A leucine sits in a loop of this target with a glutamate close by on either side, a greasy side chain in acidic company. The protein is the mRNA-degrading endonuclease toxin of a MazEF toxin-antitoxin module from Actinomycetes, and our binder is a nanobody. Nothing here has been assayed: every structure and every change in binding is a model's prediction.

The target sequence is: MSLRRGEVWTLHGYPLPVVVVSGGMYNDQPQPHSVLAMPVLTAESLEAWTVPLADGQYAVVDRIRPYPKEDFRQRQRQIDARALAEVDTLLFKILATN

The starting nanobody is: QVQLQESGGGLVQAGGSLRLSCAASGITISIYSMAWYRQTPGKQRERIAIISSSGRIKYVDSVKGRFTISRDDAKNTMYLQMNSLIPEDTAVYYCNLLYLGFDDVREFWGRGTQVTVSS

In silico complex, binder last:
């Protein structure tokens, strides 16, 4: 199973889809058996660090975490390059701005 | 099992008022951000009012001054008071609950209630 950065997937055992944000160098390692991803919401939050995606969806950037590759079920779509760049920018802001 | 039930919709004349309720079961609303959305056919849902878990309230400009969101945690219910209704307010109204914990994110939607405003 190939999991690529920017793909939105459903997961077994998790109520929300996630968007993969780790790159191929990380994702294609035999270990750990996980990728880094963010929950995808269909409602806007005032209190979360989100990036709007298409069709009224939002990536929750400050909830990035590993998800086991074995839980990934169905690929729904690829988010566009603009949304990915906004995710990167917000993530770097969260991590690196004092 | 979590359920959200909207009520209070219906047909009303322009200039009239309605109060929508969203009653929750299977969860306690006090830790959730809560919002009202509306949708007309062929368009995306629009968030029109939100009350965050920290008590912050926001409205879209088209309803500001006419609609009031509130919550009653003892009754596990959110409300939308809608005054000075106009035909453009005709839509299906949905309640939404959102919880953002550090390792748990949850989102719930109601089934919707129709509001129709006649001229």
């Amino acid at each position: 199973m190939s999991l690529r950065r920017g793909e939105v997937w459903t997961l077994h055992g998790y109520p929300l889809p996630v968007v993969v944000v780790s790159g191929g160098m990380y994702n294609d390692q035999p270990q750990p058996h996980s990728v880094l991803a963010m929950p995808v919401l269909t409602a806007e939050s005032l209190e979360a660090w989100t990036v709007p995606l298409a069709d009224g969806q939002y990536a929750v950037v400050d909830r990035i975490r590993p998800y086991p590759k074995e839980d990934f079920r169905q690929r729904q779509r690829q988010i566009d390059a603009r949304a990915l760049a906004e995710v990167d920018t917000l993530l770097f802001k969260i991590l690196a701005t004092n | 099992q979590v359920q959200l039930q909207e009520s209070g919709g219906g047909l009303v004349q322009a200039g009239g008022s309605l109060r929508l309720s969203c009653a929750a079961s299977g969860i306690t609303i006090s830790i959730y951000s809560m919002a009202w959305y509306r949708q007309t056919p062929g368009k995306q849902r629009e968030r029109i009012a939100i009350i965050s878990s920290s008590g912050r309230i926001k409205y879209v400009d088209s309803v500001k001054g006419r609609f009031t969101i509130s919550r009653d945690d003892a009754k596990n219910t959110m409300y939308l008071q809608m005054n000075s209704l106009i035909p453009e307010d005709t839509a299906v109204y949905y309640c939404n609950l959102l919880y953002l914990g550090f390792d748990d994110v949850r989102e719930f939607w109601g089934r919707g209630t129709q509001v129709t405003v006649s001229s």

Numbering runs sequentially along each chain, with no antibody scheme. Our leucine is the target's L46, and the binder's CDR2 covers it with I50, R56 and K58. CDR3 lies against the target's L16, P39, L41, T42 and R63, while the binder's framework residues Y37 and R47 meet the target's A43 and E44. Each round mutates the best binder so far, which we call the reference.

We begin with R56N in CDR2 and L98F in CDR3, and predicted affinity holds level. The shorter asparagine all but lets go of the target's L46, while the phenylalanine keeps target S45 and trades L41 for A43. We cannot tell whether both mutations are harmless or they cancel, and neither is kept.

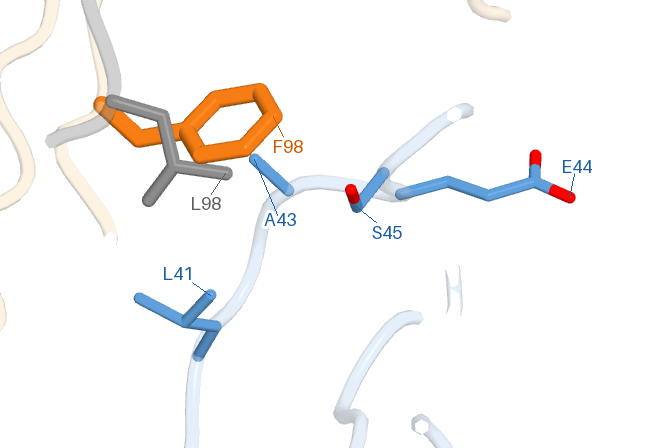
L98F beside the target's L41, A43, E44 and S45, with the old side chain gray, the new one orange and target residues blue. In every panel, a dashed line is a polar contact in that particular model; the description keeps to bonds found in a majority of the models.

Round two, E107L in CDR3, performs like the reference in silico. The glutamate lies against the target's L41 and T42 and hydrogen-bonds to T42, whereas leucine only grazes T42 and A43. Binder V105 loses several contacts too, but binder K58 gains a salt bridge to target E44, which may compensate. We keep the glutamate.

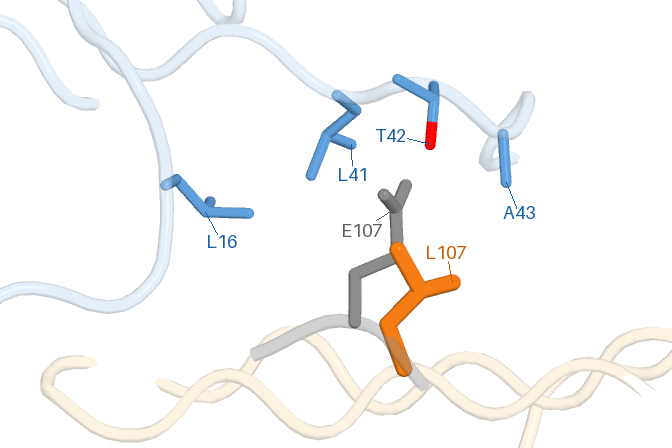
E107L with the target's L41, T42 and A43.

Next come I50R and S52K in CDR2, and predicted affinity falls sharply. The isoleucine rests on the target's L46, and the serine skims E47. With two long, positive side chains there, the model cannot place the binder reliably, despite the nearby glutamates. This round cannot divide the blame.

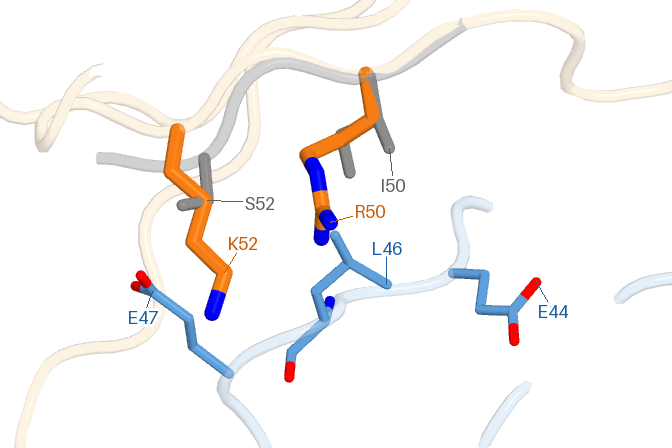
I50R and S52K, laid onto the reference pose, near the target's E44, L46 and E47.

S54P, also in CDR2, leaves predicted affinity about where it is. Neither serine nor proline makes lasting contact with the target, and the loop appears to tolerate the stiffer residue. The reference stands.

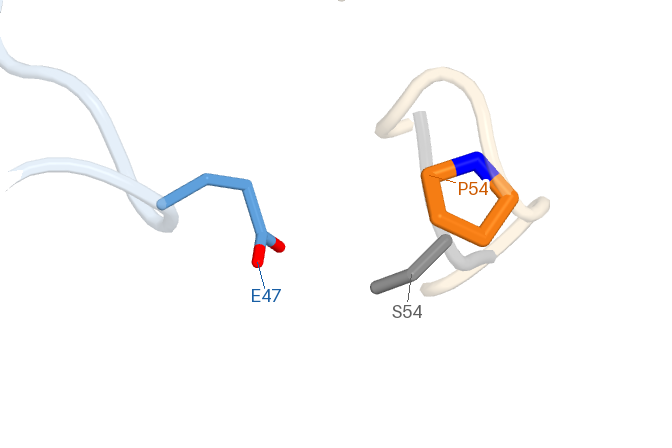
S54P and the target's E47.

In round five, V105R in CDR3 underperforms badly in silico. The valine nestles among the target's L16, P39, L41 and R63, and the arginine variant has no trustworthy pose. A long, charged side chain probably suits neither this largely hydrophobic patch nor the target's own arginine.

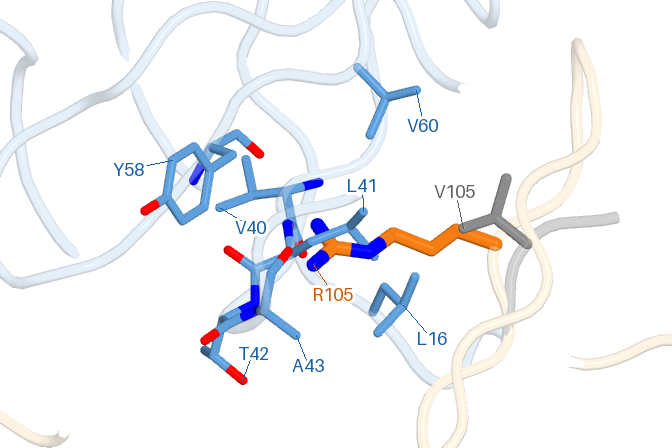
V105R, laid onto the reference pose, among the target's L16, L41 and V60.

With E107F, predicted affinity falls steeply. The glutamate's hydrogen bonds to the target's T42 are given up, and no dependable pose emerges. Since leucine gets by without those bonds, the bulk of the ring is the likelier problem.

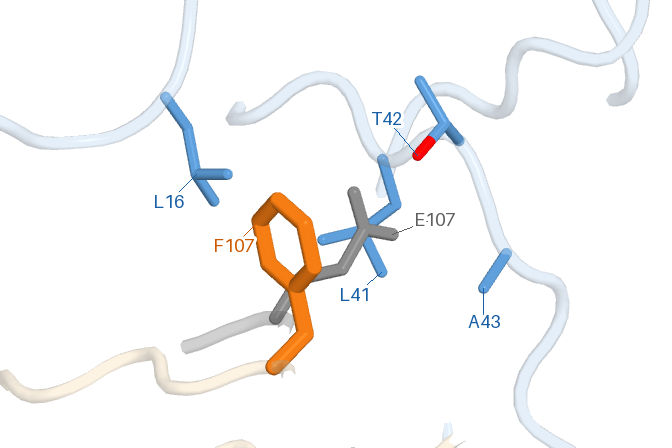
E107F near the target's L16, L41, T42 and A43.

Then N96G, at the base of CDR3, underperforms by a wide margin in silico. The asparagine only brushes the target's A43, so lost contact hardly explains why the pose becomes uncertain. Perhaps glycine leaves the base of the loop too flexible.

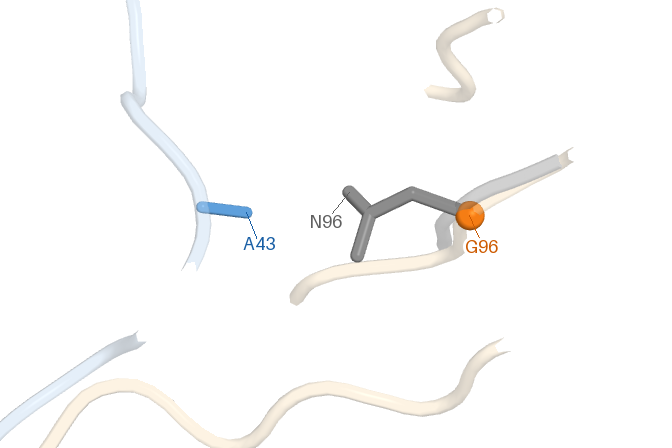
N96G, laid onto the reference pose, with the target's A43.

Round eight is I50K alone, and predicted affinity falls a long way. Lysine replaces the hydrophobic side chain that meets the target's L46, and the model finds no convincing complex. This position seems to want a compact, nonpolar residue, which could also account for round three.

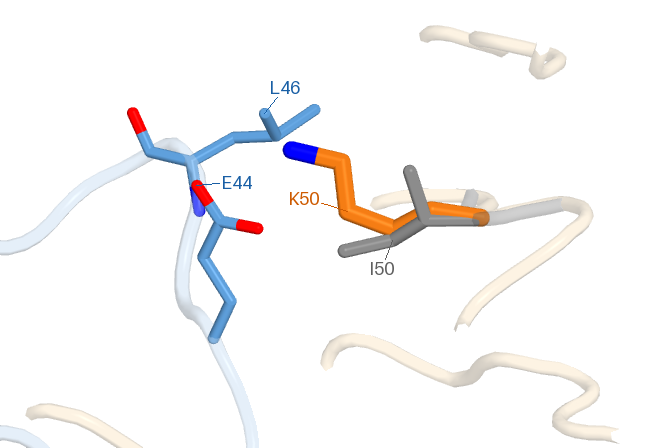
I50K, laid onto the reference pose, beside the target's E44 and L46.

Now S52D in CDR2 is paired with L100I in CDR3, and predicted affinity rises. The aspartate leans on the target's E47 despite their like charges, and binder S53 gains a backbone hydrogen bond to that glutamate. The isoleucine keeps target A48 and lies against R63, where leucine made a backbone hydrogen bond. Neither mutation can claim the credit alone, and both enter the new reference.

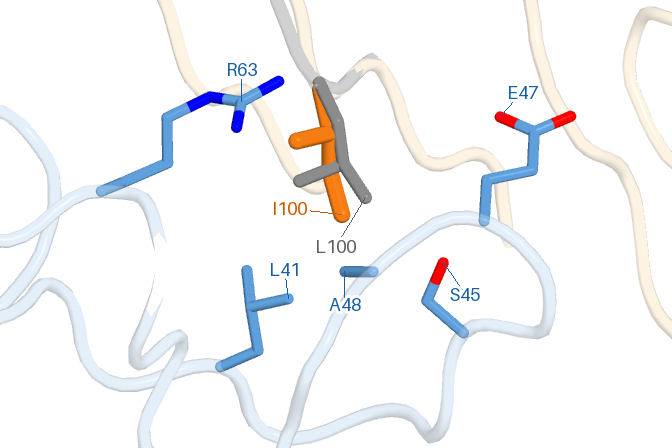
L100I with the target's L41, E47, A48 and R63.

S53E in CDR2 matches that reference in silico. The serine hydrogen-bonds to the target's E47, while the glutamate finds no stable partner. Those bonds apparently count for little, though the serine stays.

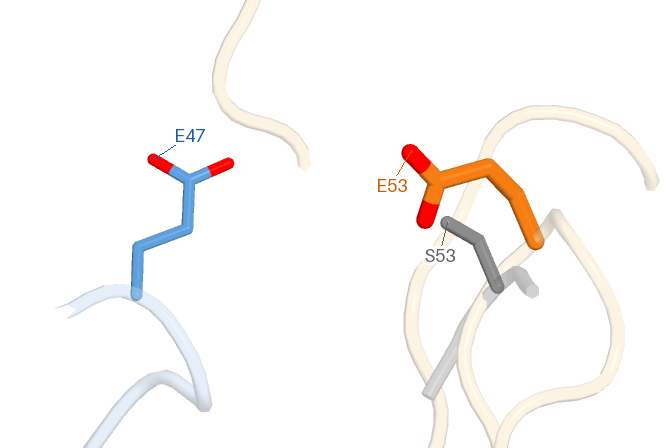
S53E and the target's E47.

In round eleven, S33T in CDR1 makes predicted affinity fall. The serine just reaches the target's E47; threonine has no lasting contact, and binder D52 and S53 lose their hold on E47 too. The extra methyl may disturb this corner, but similar losses cost nothing a round earlier, so the contacts are an incomplete explanation.

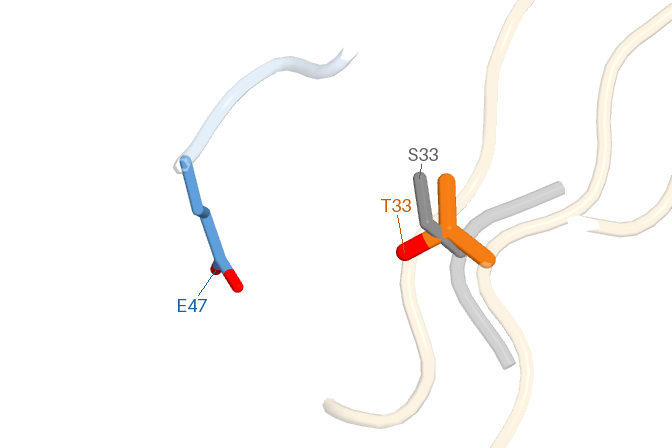
S33T beside the target's E47.

V105R returns on the current reference and again underperforms heavily in silico. The valine's fit against the target's L16, P39, L41 and R63 gives way to an unreliable pose. Seeing this in two backgrounds strengthens the case for a small hydrophobic residue.

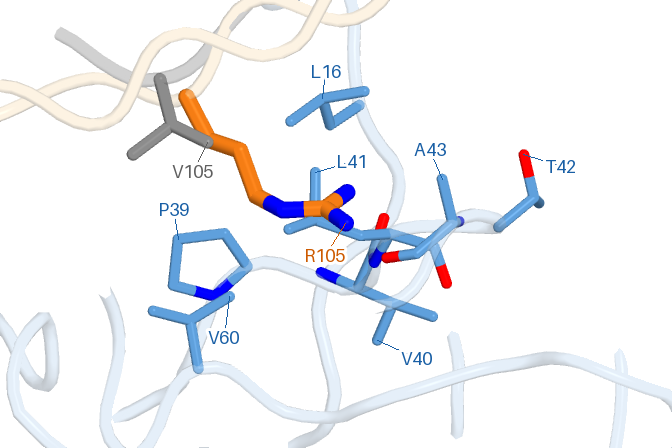
V105R, laid onto the reference pose, near the target's L16, P39, L41 and V60.

For K58D in CDR2, predicted affinity is essentially unchanged. The lysine lies along the target's L46, and the aspartate makes no persistent contact. Even a charge reversal passes, suggesting that this contact is peripheral. The mutation is set aside.

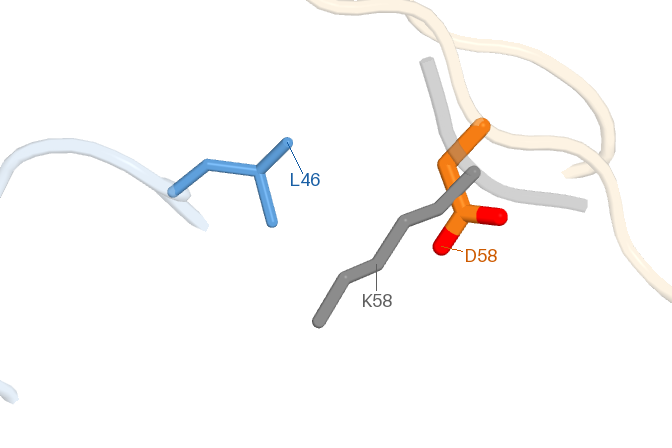
K58D and the target's L46.

Round fourteen combines I100L with E107H, both in CDR3, and predicted affinity falls drastically. The isoleucine meets the target's A48 and R63, and the glutamate hydrogen-bonds to T42 and the backbone of A43; the variant cannot be placed with confidence. Leucine is compatible with the starting complex, so the histidine ring is the natural suspect, although it is not tested alone.

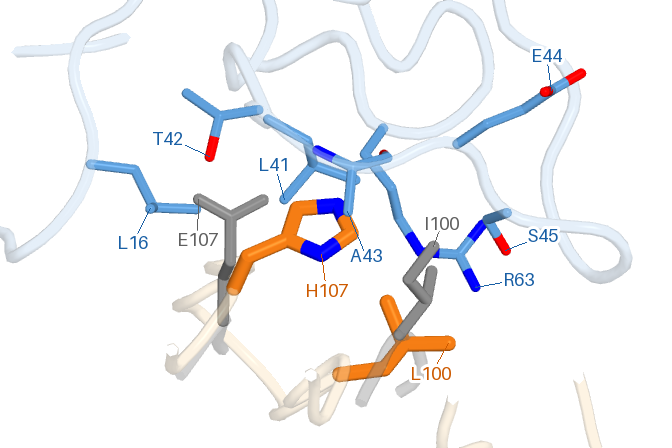
I100L and E107H, laid onto the reference pose, with the target's L41, T42, A43 and R63.

F102L in CDR3 comes out even with the reference in silico. Either side chain makes only glancing contact with the target's R63, so the ring seems to add little. We carry on with phenylalanine.

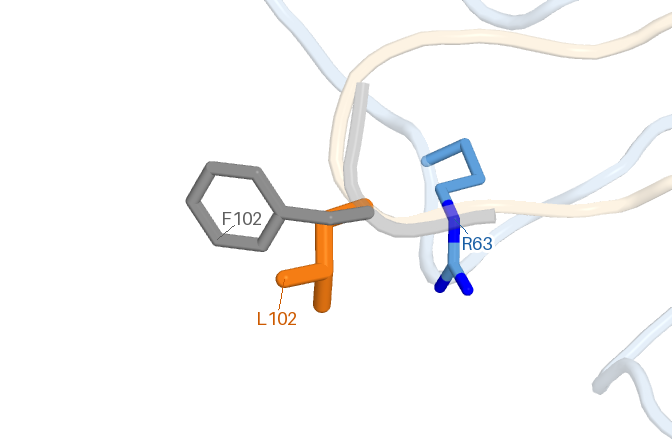
F102L near the target's R63.

Next is E107D, which underperforms in silico. Aspartate still touches the target's L41 and hydrogen-bonds to T42, but it loses the snug contact with T42 and the bond to the backbone of A43. The charge is the same, so the shorter reach is the likely cost.

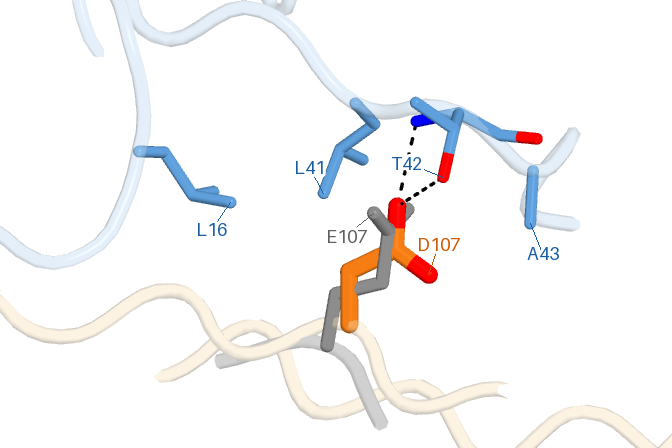
E107D with the target's L41, T42 and A43.

With E107R, predicted affinity falls very far. The glutamate accepts hydrogen bonds from the target's backbone at T42 and A43, a job arginine's side chain cannot do, and the model settles on no credible pose. Given that leucine is tolerated in an earlier background, excess length or positive charge probably matters more than the missing bonds.

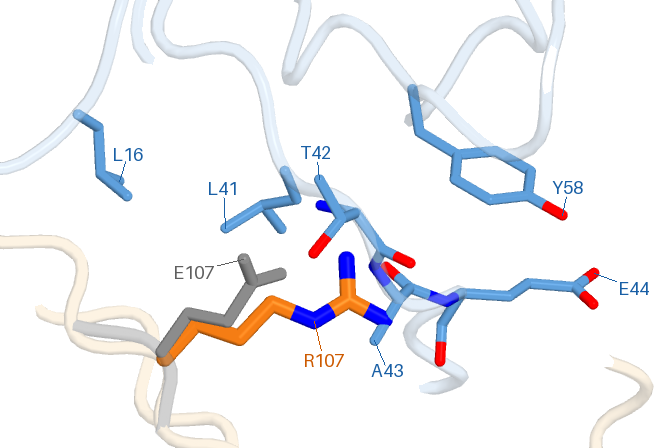
E107R, laid onto the reference pose, near the target's L41, T42, A43 and E44.

In round eighteen, N96I outperforms the reference in silico. Like asparagine, isoleucine scarcely touches the target's A43. Elsewhere, binder I100 gains contact with target L41, and binder S53 loses its bonds to target E47. A branched side chain may brace the base of CDR3, which would fit the glycine result as well. N96I joins the reference.

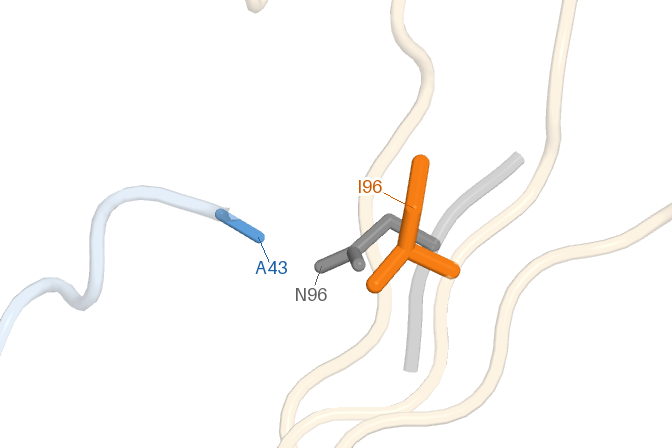
N96I and the target's A43.

Then comes D52A in CDR2, and predicted affinity rises. Alanine keeps the contact with the target's L46 and removes a negative charge from beside E47. Binder S33 now rests on E47, S53 regains its backbone bond there, and I50 reaches target E44, though I100 and V105 slip off target L41. Relief of charge repulsion is a plausible reason, and the alanine is kept.

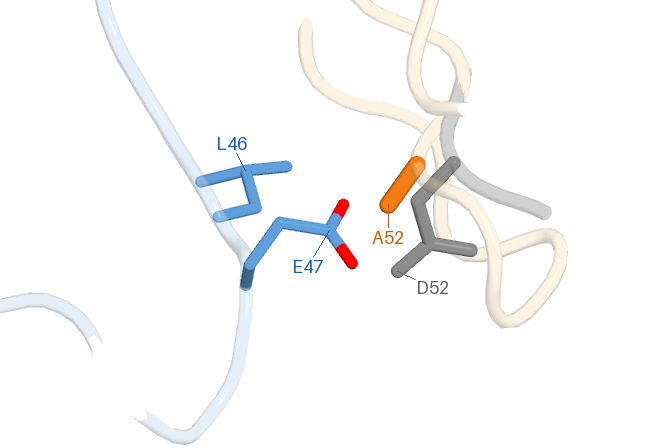
D52A beside the target's L46 and E47, with the earlier binder laid onto the variant's pose.

That design is the best of the run. It differs from the start by S52A, N96I and L100I, far outperforms it in silico, and has a confidently modelled interface.

Its sequence is: QVQLQESGGGLVQAGGSLRLSCAASGITISIYSMAWYRQTPGKQRERIAIIASSGRIKYVDSVKGRFTISRDDAKNTMYLQMNSLIPEDTAVYYCILLYIGFDDVREFWGRGTQVTVSS

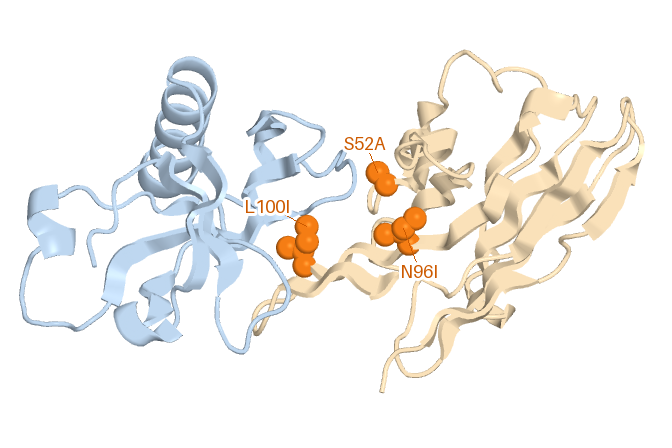
The whole final complex, with the target pale blue, the binder pale orange and the side chains that differ from the start as orange spheres.

So what does this target want? The predictions favor compact hydrophobic side chains at the binder's main contacts: I50 against the target's L46 and E44, and V105 against its L16, P39, V60 and R63. They favor a small, neutral residue at binder position 52, serine over threonine at 33, and isoleucine at 96, probably for support. Binder I100 lies against target E47, V60 and R63, though its own contribution is never isolated.

At binder position 107, glutamate has the reach to hydrogen-bond to target T42 and A43, and leucine is the only tolerated substitute seen. The framework's Y37 and R47 still hold target A43 and E44, but go untested. Binder positions 53, 54, 58 and 102 look forgiving.

The predictions disfavor long, positive side chains at binder positions 50, 105 and 107, rings or a shortened acid at 107, and glycine at 96. Although the target's loop is acidic, none of the positive charges tried improves predicted binding, and close fit looks like the better guide.